Designing a nanobody against a KTSC domain-containing protein

A surface that mixes charged and nonpolar groups poses a chemical problem: a binder must cover the nonpolar parts while replacing the water it strips from the charges. The site considered here, on a KTSC domain-containing protein from Thermoactinomycetaceae, was such a surface, with acidic side chains and an arginine among aromatic and aliphatic ones. All structures and binding outcomes described here were computed, and none was measured in an assay.

Target sequence: MHIRFQTPHQYVFIHENVKHLLLVWNKEAARQLYVVEEKEDGLELRYPGETYTEVVLDQVEPVFFRQLQTEDGMESVVLGATFPYRDRLIGMYYNRENPAGYPYFFEIEDGDLKDIPDEEYEEVARTFLTEYPEYVEEVHEG

Starting nanobody: QVQLVESGGGLVQVGGSLRLSCVVSGSSFEIAVIGWYRQAPGKRREMVADISVLGNTKYAGSVKGRFTISRDNAKKTSYLQMNNVKPEDTGVYYCRLRGRYGYWGQGTQVTVSS

The predicted pose of the binder on its target:
């Protein structure tokens, strides 16, 4: 009998104003979701149950990872947070290898990402930085 | 149309000080990461300093403690304060705006003389 243990990839993201931890075992194609609860003496992970997990993952998993062509080459970015903008759902994406870098924004619609038009993009980004600045710190520190 | 205009370069003596400015027009400055880069003759362009959208700074080891990057979002301007300059600081200094799209200024020459 051969037993191999692999540490999962760990992703922290904020969706519907709830902080989550997603564990991913790529070779096993397995996922586990926890809600991260801040307590006075530390952080607690709570398994939110199968129904909650399926609902959240149905919303975010199709759009969780994205490859971007930038002037510096290809960047692999991951969902750090979602937030509302004028009744639209926006995703904030970041490069884990450069967490102090620029946060990218896309509209999430029907399990897909849409480019935000140039004329709206600055206001979307400003909305995020004004109303949700703590999300940037939580993602970059975590 | 996005434009980045660097200014404040020139001749400075070893040990002296110089302040570079980068004025940005045609973009939302406050939502971008601003960087200063430099290129000496015959060398590759290198990062000197970065300042994030939240104001966190990062410096190349060769300038840490001597150079200070800052930003003034109301004036859409970044500054690079260069103190205690050395001959190896000679080069063309470029401002870079990193947002949805990336932009470079045309550069300003800094020459350190003994």
């Amino acid at each position: 009998m051969h037993i191999r243990f692999q540490t999962p990839h760990q992703y922290v993201f904020i969706h519907e104003n709830v902080k989550h931890l997603l564990l991913v075992w790529n070779k096993e194609a397995a996922r586990q979701l926890y809600v991260v609860e801040e307590k006075e003496d530390g952080l607690e992970l709570r398994y939110p149950g199968e129904t909650y997990t399926e609902v959240v993952l149905d919303q975010v998993e199709p759009v969780f990872f994205r490859q971007l062509q930038t002037e510096d080459g290809m960047e692999s970015v991951v969902l750090g947070a979602t937030f509302p903008y004028r009744d639209r759902l926006i995703g904030m994406y970041y490069n884990r290898e450069n967490p102090a870098g620029y946060p990218y924004f896309f509209e999430i619609e029907d399990g897909d990402l849409k480019d935000i038009p140039d004329e709206e993009y600055e206001e979307v980004a400003r909305t995020f930085l004004t109303e949700y600045p703590e999300y940037v710190e939580e993602v970059h520190e975590g | 149309q996005v434009q980045l205009v660097e200014s404040g370069g020139g001749l400075v003596q070893v040990g002296g000080s110089l302040r570079l400015s980068c004025v940005v027009s045609g973009s939302s400055f406050e939502i971008a990461v601003i960087g200063w880069y430099r290129q000496a003759p015959g060398k590759r362009r290198e990062m000197v300093a970065d300042i994030s959208v939240l104001g966190n700074t990062k410096y190349a080891g060769s300038v840490k403690g001597r150079f200070t990057i800052s930003r003034d979002n109301a004036k859409k301007t970044s500054y690079l304060q260069m103190n205690n300059v050395k001959p190896e600081d000679t080069g063309v200094y470029y401002c870079r705006l990193r947002g949805r799209y990336g932009y470079w200024g045309q550069g300003t020459q800094v020459t350190v003389s003994s």

Residues were numbered sequentially along each chain, without an antibody numbering scheme. The nanobody initially used all three binding loops. CDR1 lay against the target helix bearing Glu122, Ala125, Arg126 and Leu129; CDR2 touched the target's Leu129 and Val136; and CDR3 reached its Glu71, Asp72 and Asp118. Each mutant was made from the running best, initially this nanobody, and compared with it.

The first mutant combined Ile31Val, Lys58Arg, Arg98Lys and Gly99Ser, and was predicted to boost binding. In CDR3, Arg98 had only grazed target Tyr102, whereas Lys98 formed a salt bridge with target Glu71, packed against Tyr102 and Tyr104, and hydrogen-bonded to the latter. Ser99 also settled against Tyr102, and Arg58 in CDR2 found a hydrogen bond to target Asn98. Val31 kept the helix contacts of isoleucine except Glu122. The lysine's new partners offered a plausible explanation, although no substitution was tested alone. All four were carried forward.

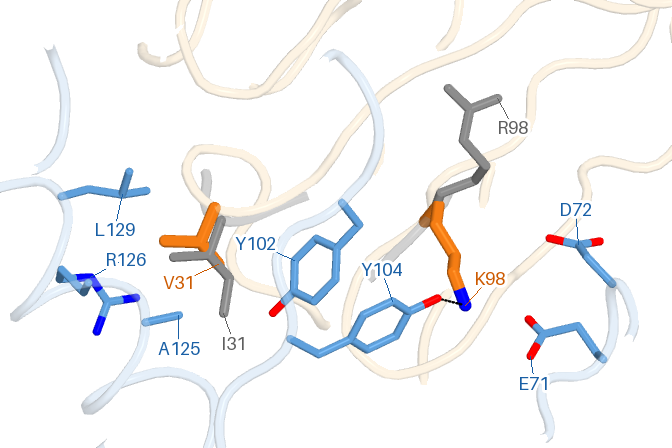
Ile31Val and Arg98Lys, with old side chains in gray and new ones in orange, beside target residues in blue, including Glu71, Tyr102, Tyr104 and Leu129. Dashes in these pictures mark polar contacts in a single prediction; the description keeps to bonds found in a majority of the models.

With Ser27Glu, Asn56Leu and Ser99Tyr, predicted binding was weaker. Ser27 in CDR1 had hydrogen-bonded to target Glu122, and glutamate put a like charge there instead. Leu56 gained packing against target His140 and Tyr99 against target Tyr121, but repulsion and the lost hydrogen bond may have outweighed these additions. The running best was unchanged.

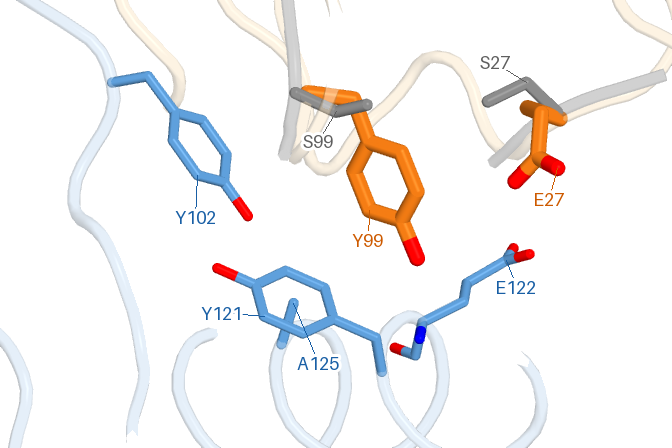
Ser99Tyr and Ser27Glu with target Tyr102, Tyr121 and Glu122.

Leu54Phe, Arg96Gly, Arg100Tyr and Gly102Ser together were predicted to be severely damaging. The model could not place this mutant reliably, so its contacts were unknown. In the running best, Arg96 had paired with target Glu71 and Asp72, while Arg100 had paired with target Asp118, hydrogen-bonded to the Ile116 backbone and lain against Tyr121. Removing two positive charges from a loop facing carboxylates was a likely cause, and the mutant was discarded.

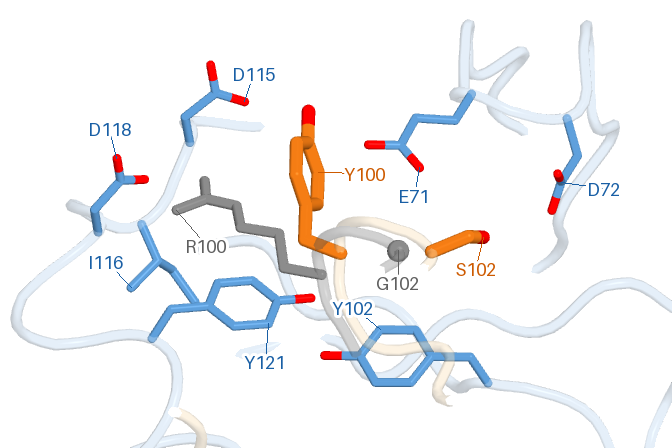
Arg100Tyr and Gly102Ser with target Glu71, Ile116, Asp118 and Tyr121.

The pair Glu30Asp and Gly102Ala was predicted to be beneficial. The shorter Asp30 in CDR1 retained the salt bridge to target Arg126, though it lay close to the like charge of Glu122. Ala102 in CDR3 kept glycine's backbone hydrogen bond to target Glu71 and added packing against it. Alanine also restricts the backbone, which may have steadied the loop. Although nanobody Arg96 lost its bridge to Glu71, this mutant became the running best.

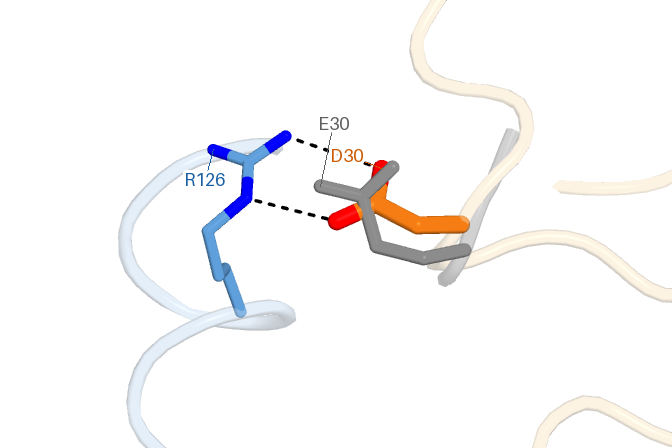
Glu30Asp with target Arg126.

A mutant carrying Leu54Ile, Ser99Leu and Arg100Asn was expected to be a much weaker binder. Asn100 still hydrogen-bonded to target Asp118 and touched Tyr121, but offered neither the charge nor the bond to the Ile116 backbone. Leu99 traded target Tyr102 for Tyr121 and Glu122, and Ile54 scarcely reached target Val136. The whole nanobody shifted, and its Lys98 lost Glu71 and the packing on Tyr104. A neutral amide appeared to be a poor stand-in for arginine, and the mutant was set aside.

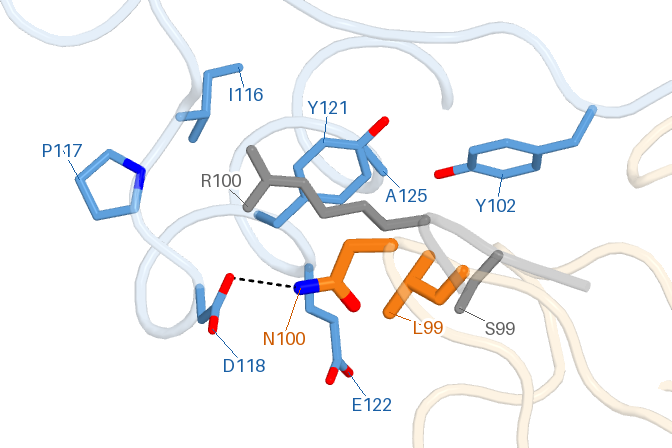
Arg100Asn and Ser99Leu with target Tyr102, Ile116, Asp118, Tyr121 and Glu122.

Val31Ile and Ala102Gly, which restored two starting residues, were predicted to diminish binding. Ile31 touched target Glu122 in place of Ala125, and nanobody Ser28 lost its packing on Glu122. Gly102 kept the backbone bond to target Glu71 but no longer packed there. The return of the Arg96 bridge to Glu71 did not compensate. This supported keeping valine and alanine, without showing which mattered more.

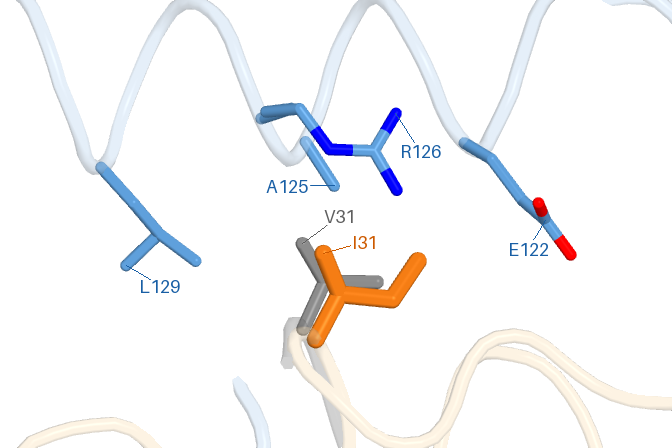
Val31Ile with target Glu122, Ala125, Arg126 and Leu129.

Ala32Ser in CDR1 and Thr57Ile in CDR2 were jointly predicted to be advantageous. Neither position made a lasting target contact before or after, so direct interactions could not account for the result. Nearby, nanobody Val53 gained packing on target Tyr102, and Arg58 on target Ala100, perhaps through a small adjustment of the loops. Both substitutions entered the running best.

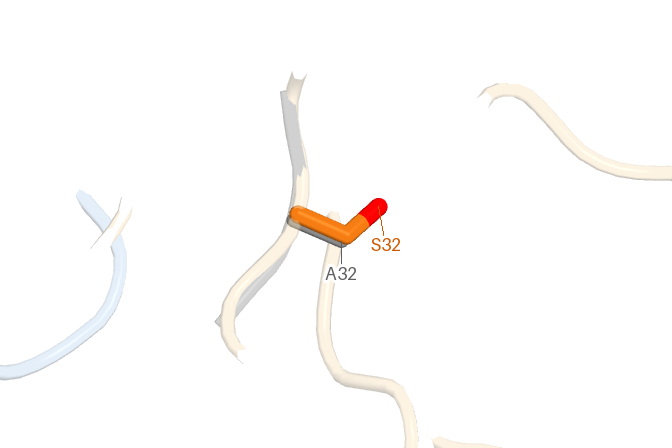
Ala32Ser, with no target residue near enough to be drawn.

For Ser28Gly, Val53Ile and Arg100Ser, predicted binding was far weaker. Gly28 kept a backbone hydrogen bond to target Glu122 but lost serine's other bonds to Glu122 and Arg126. Ser100 retained only the packing on target Tyr121, and its neighbor Tyr101 lost contact with target Asp118. Ile53 touched the same residues as valine. The stripping of polar contacts from two loops seemed the likelier cause, and nothing was retained.

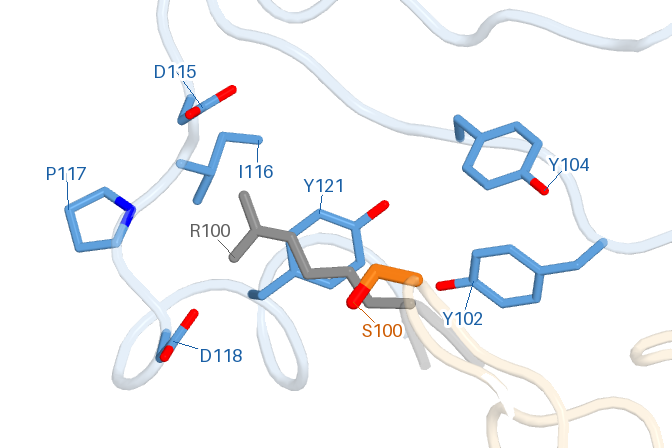
Arg100Ser with target Ile116, Asp118 and Tyr121.

The combination of Ser99Leu and Arg100Lys was predicted to be deleterious. Lys100 preserved all of arginine's partners and added a salt bridge to target Asp115, while Leu99 spread across target Tyr102, Tyr121 and Glu122. However, nanobody Lys98 lost its packing on Tyr102, and Arg58 lost its contacts. Extra contacts at the substituted positions thus did not ensure a better interface. The penalty was smaller than in the mutants with a neutral residue at 100, consistent with a need for positive charge, but the running best stood.

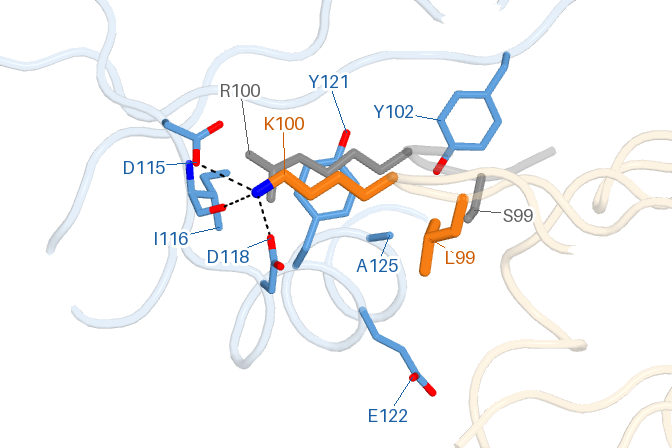
Arg100Lys and Ser99Leu with target Tyr102, Asp115, Asp118, Tyr121 and Glu122.

Phe29Leu, Leu54Tyr and Asn56Ser gave a mutant that was expected to be a stronger binder. Leu54 in CDR2 had packed only on target Val136, whereas the tyrosine ring spanned Pro103, Leu129 and Val136, a nonpolar patch suited to a broad side chain. Position 29 remained out of contact, and Ser56 just brushed target His140. Nanobody Val31 gained packing on Glu122, while Arg58 lost its contacts and Tyr101 its packing on Asp118. Better coverage of the patch was the most evident explanation, and all three substitutions were adopted.

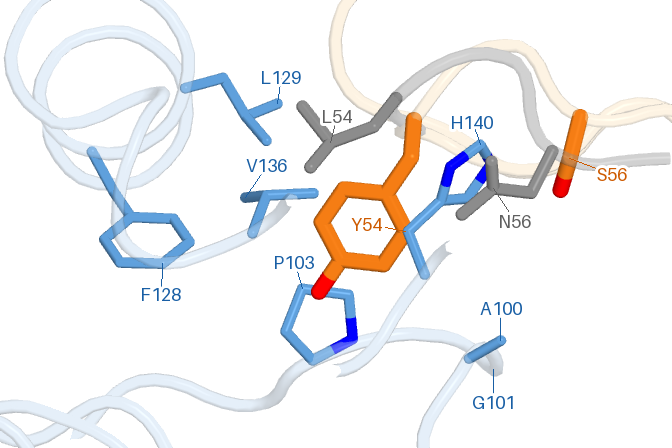
Leu54Tyr and Asn56Ser with target Pro103, Leu129, Val136 and His140.

Tyr54Asn with Ala102His was predicted to diminish binding sharply. Asn54 still touched target Val136 and hydrogen-bonded to His140, but no longer reached Pro103 or Leu129. His102 packed on target Glu71 without the backbone hydrogen bond. Nanobody Lys98 switched from Glu71 to Asp72, losing its packing on target Tyr102 and its bond to Tyr104. Either the uncovered patch or the rearranged CDR3 could have been responsible, and the mutant was dropped.

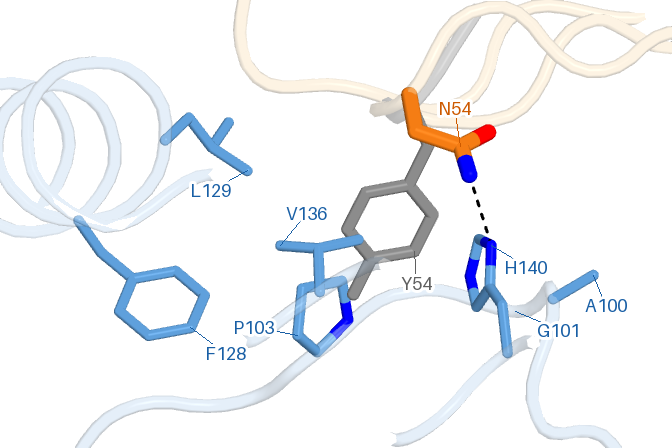
Tyr54Asn with target Pro103, Leu129, Val136 and His140.

Tyr54Ile and Arg96Asp were together predicted to be damaging. Ile54 lay against target Val136, Glu137 and His140, again leaving Pro103 and Leu129. Asp96 lost arginine's salt bridge to target Asp72, and both Lys98 and Ala102 of the nanobody parted from Glu71. A carboxylate in this loop may have been repelled by the target's acidic pair. Neither substitution was kept.

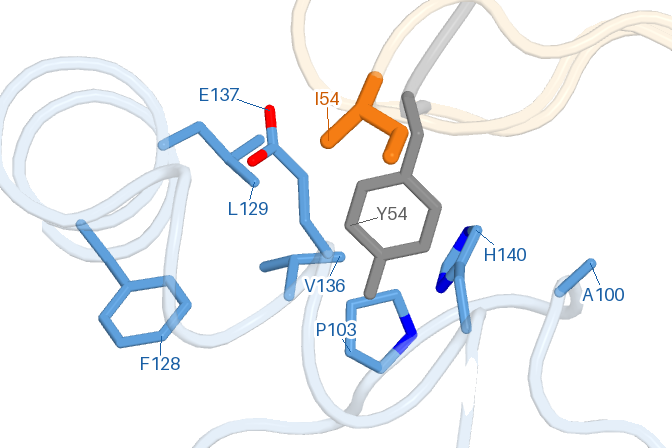
Tyr54Ile with target Pro103, Leu129, Val136, Glu137 and His140.

Predicted binding was much weaker with Ser28Pro and Ser52Gly. Proline has neither a hydroxyl nor a backbone NH, and it merely packed on target Glu122, where Ser28 had made hydrogen bonds. Nanobody Ser27 and Val31 also lost their contacts with that glutamate. Position 52 only skimmed target Ala100 in either form, so disruption of CDR1 was the more apparent cause. The running best was retained.

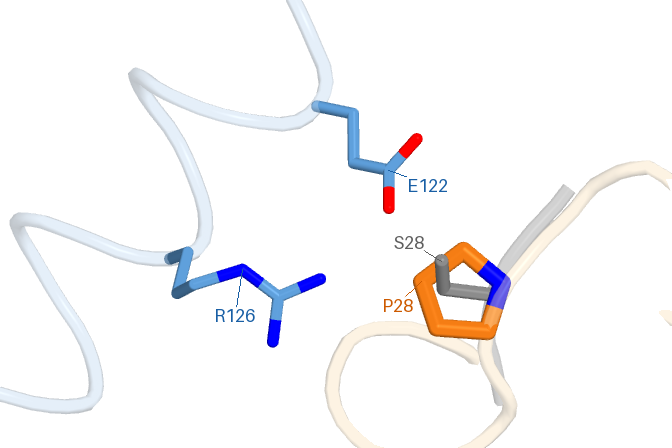
Ser28Pro with target Glu122 and Arg126.

Ser27Phe combined with Arg96Gly was predicted to be deleterious. Phe27 packed against target Glu122 but could not replace serine's hydrogen bond. Gly96 gave up the bridge to target Asp72, and nanobody Tyr101 lost its bond to Asp118. Nonpolar bulk seemed a poor exchange for polar pairing, and the mutant was rejected.

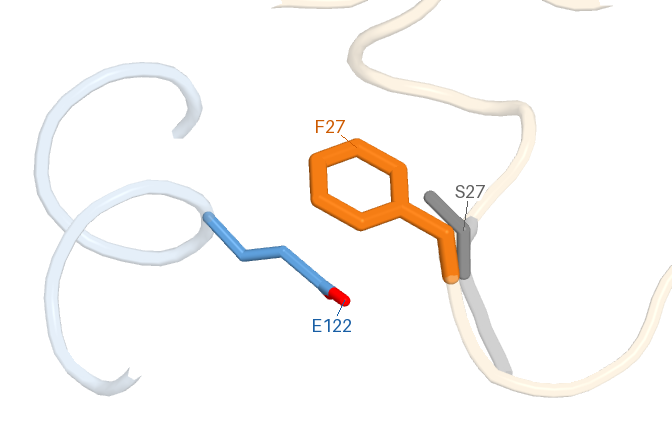
Ser27Phe with target Glu122.

The mutant with Arg96Leu and Tyr101Asn was expected to be a weaker binder. Leu96 made no stable target contact. Asn101 lost tyrosine's hydrogen bond to target Asp118 and only grazed Glu71, while nanobody Lys98 lost its bridge to Glu71 and Ala102 its packing there. CDR3 thus appeared to loosen from both acidic regions, and the running best stayed in place.

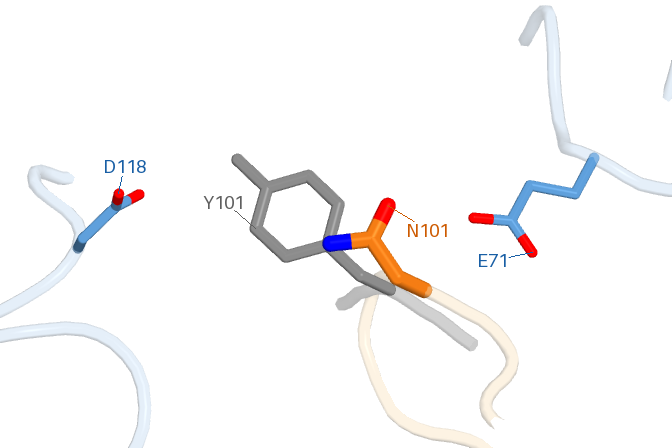
Tyr101Asn with target Glu71 and Asp118.

The best design overall was therefore the mutant that introduced Phe29Leu, Leu54Tyr and Asn56Ser. It also carried Glu30Asp, Ile31Val, Ala32Ser, Thr57Ile, Lys58Arg, Arg98Lys, Gly99Ser and Gly102Ala. It was expected to be a far stronger binder than the starting nanobody, and its interface was modelled with confidence.

Final nanobody: QVQLVESGGGLVQVGGSLRLSCVVSGSSLDVSVIGWYRQAPGKRREMVADISVYGSIRYAGSVKGRFTISRDNAKKTSYLQMNNVKPEDTGVYYCRLKSRYAYWGQGTQVTVSS

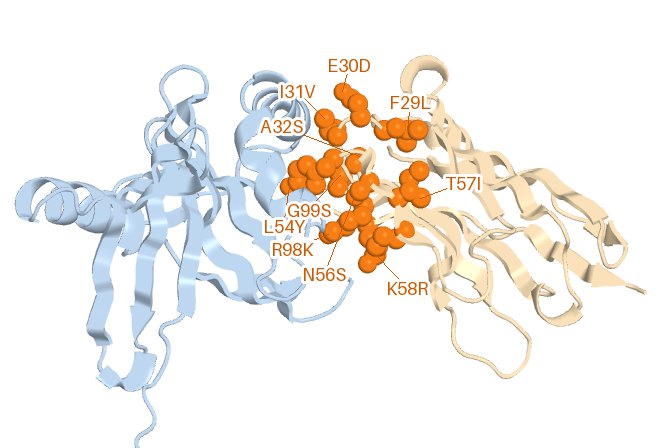
The final complex, with the target in pale blue, the nanobody in pale orange and side chains that differ from the start as orange spheres.

Although substitutions were always tested in groups, the predictions favored a consistent pattern. CDR3 was best served by positive charges facing the target's acids: Arg96 at Asp72, Lys98 at Glu71 and Arg100 at Asp118, with Tyr101 also bonding to Asp118. Small residues suited nanobody positions 99 and 102, as serine and alanine respectively. In CDR1, the predictions favored serines at 27 and 28 to bond with target Glu122, aspartate at 30 to pair with Arg126, and a compact valine at 31 against the helix. In CDR2, Val53 and the broad ring of Tyr54 covered the nonpolar patch around target Pro103, Leu129 and Val136. The predictions argued against removing the CDR3 charges, placing an acid at 27 or 96, losing the CDR1 hydroxyls, enlarging 99 or replacing the ring at 54 with a smaller side chain.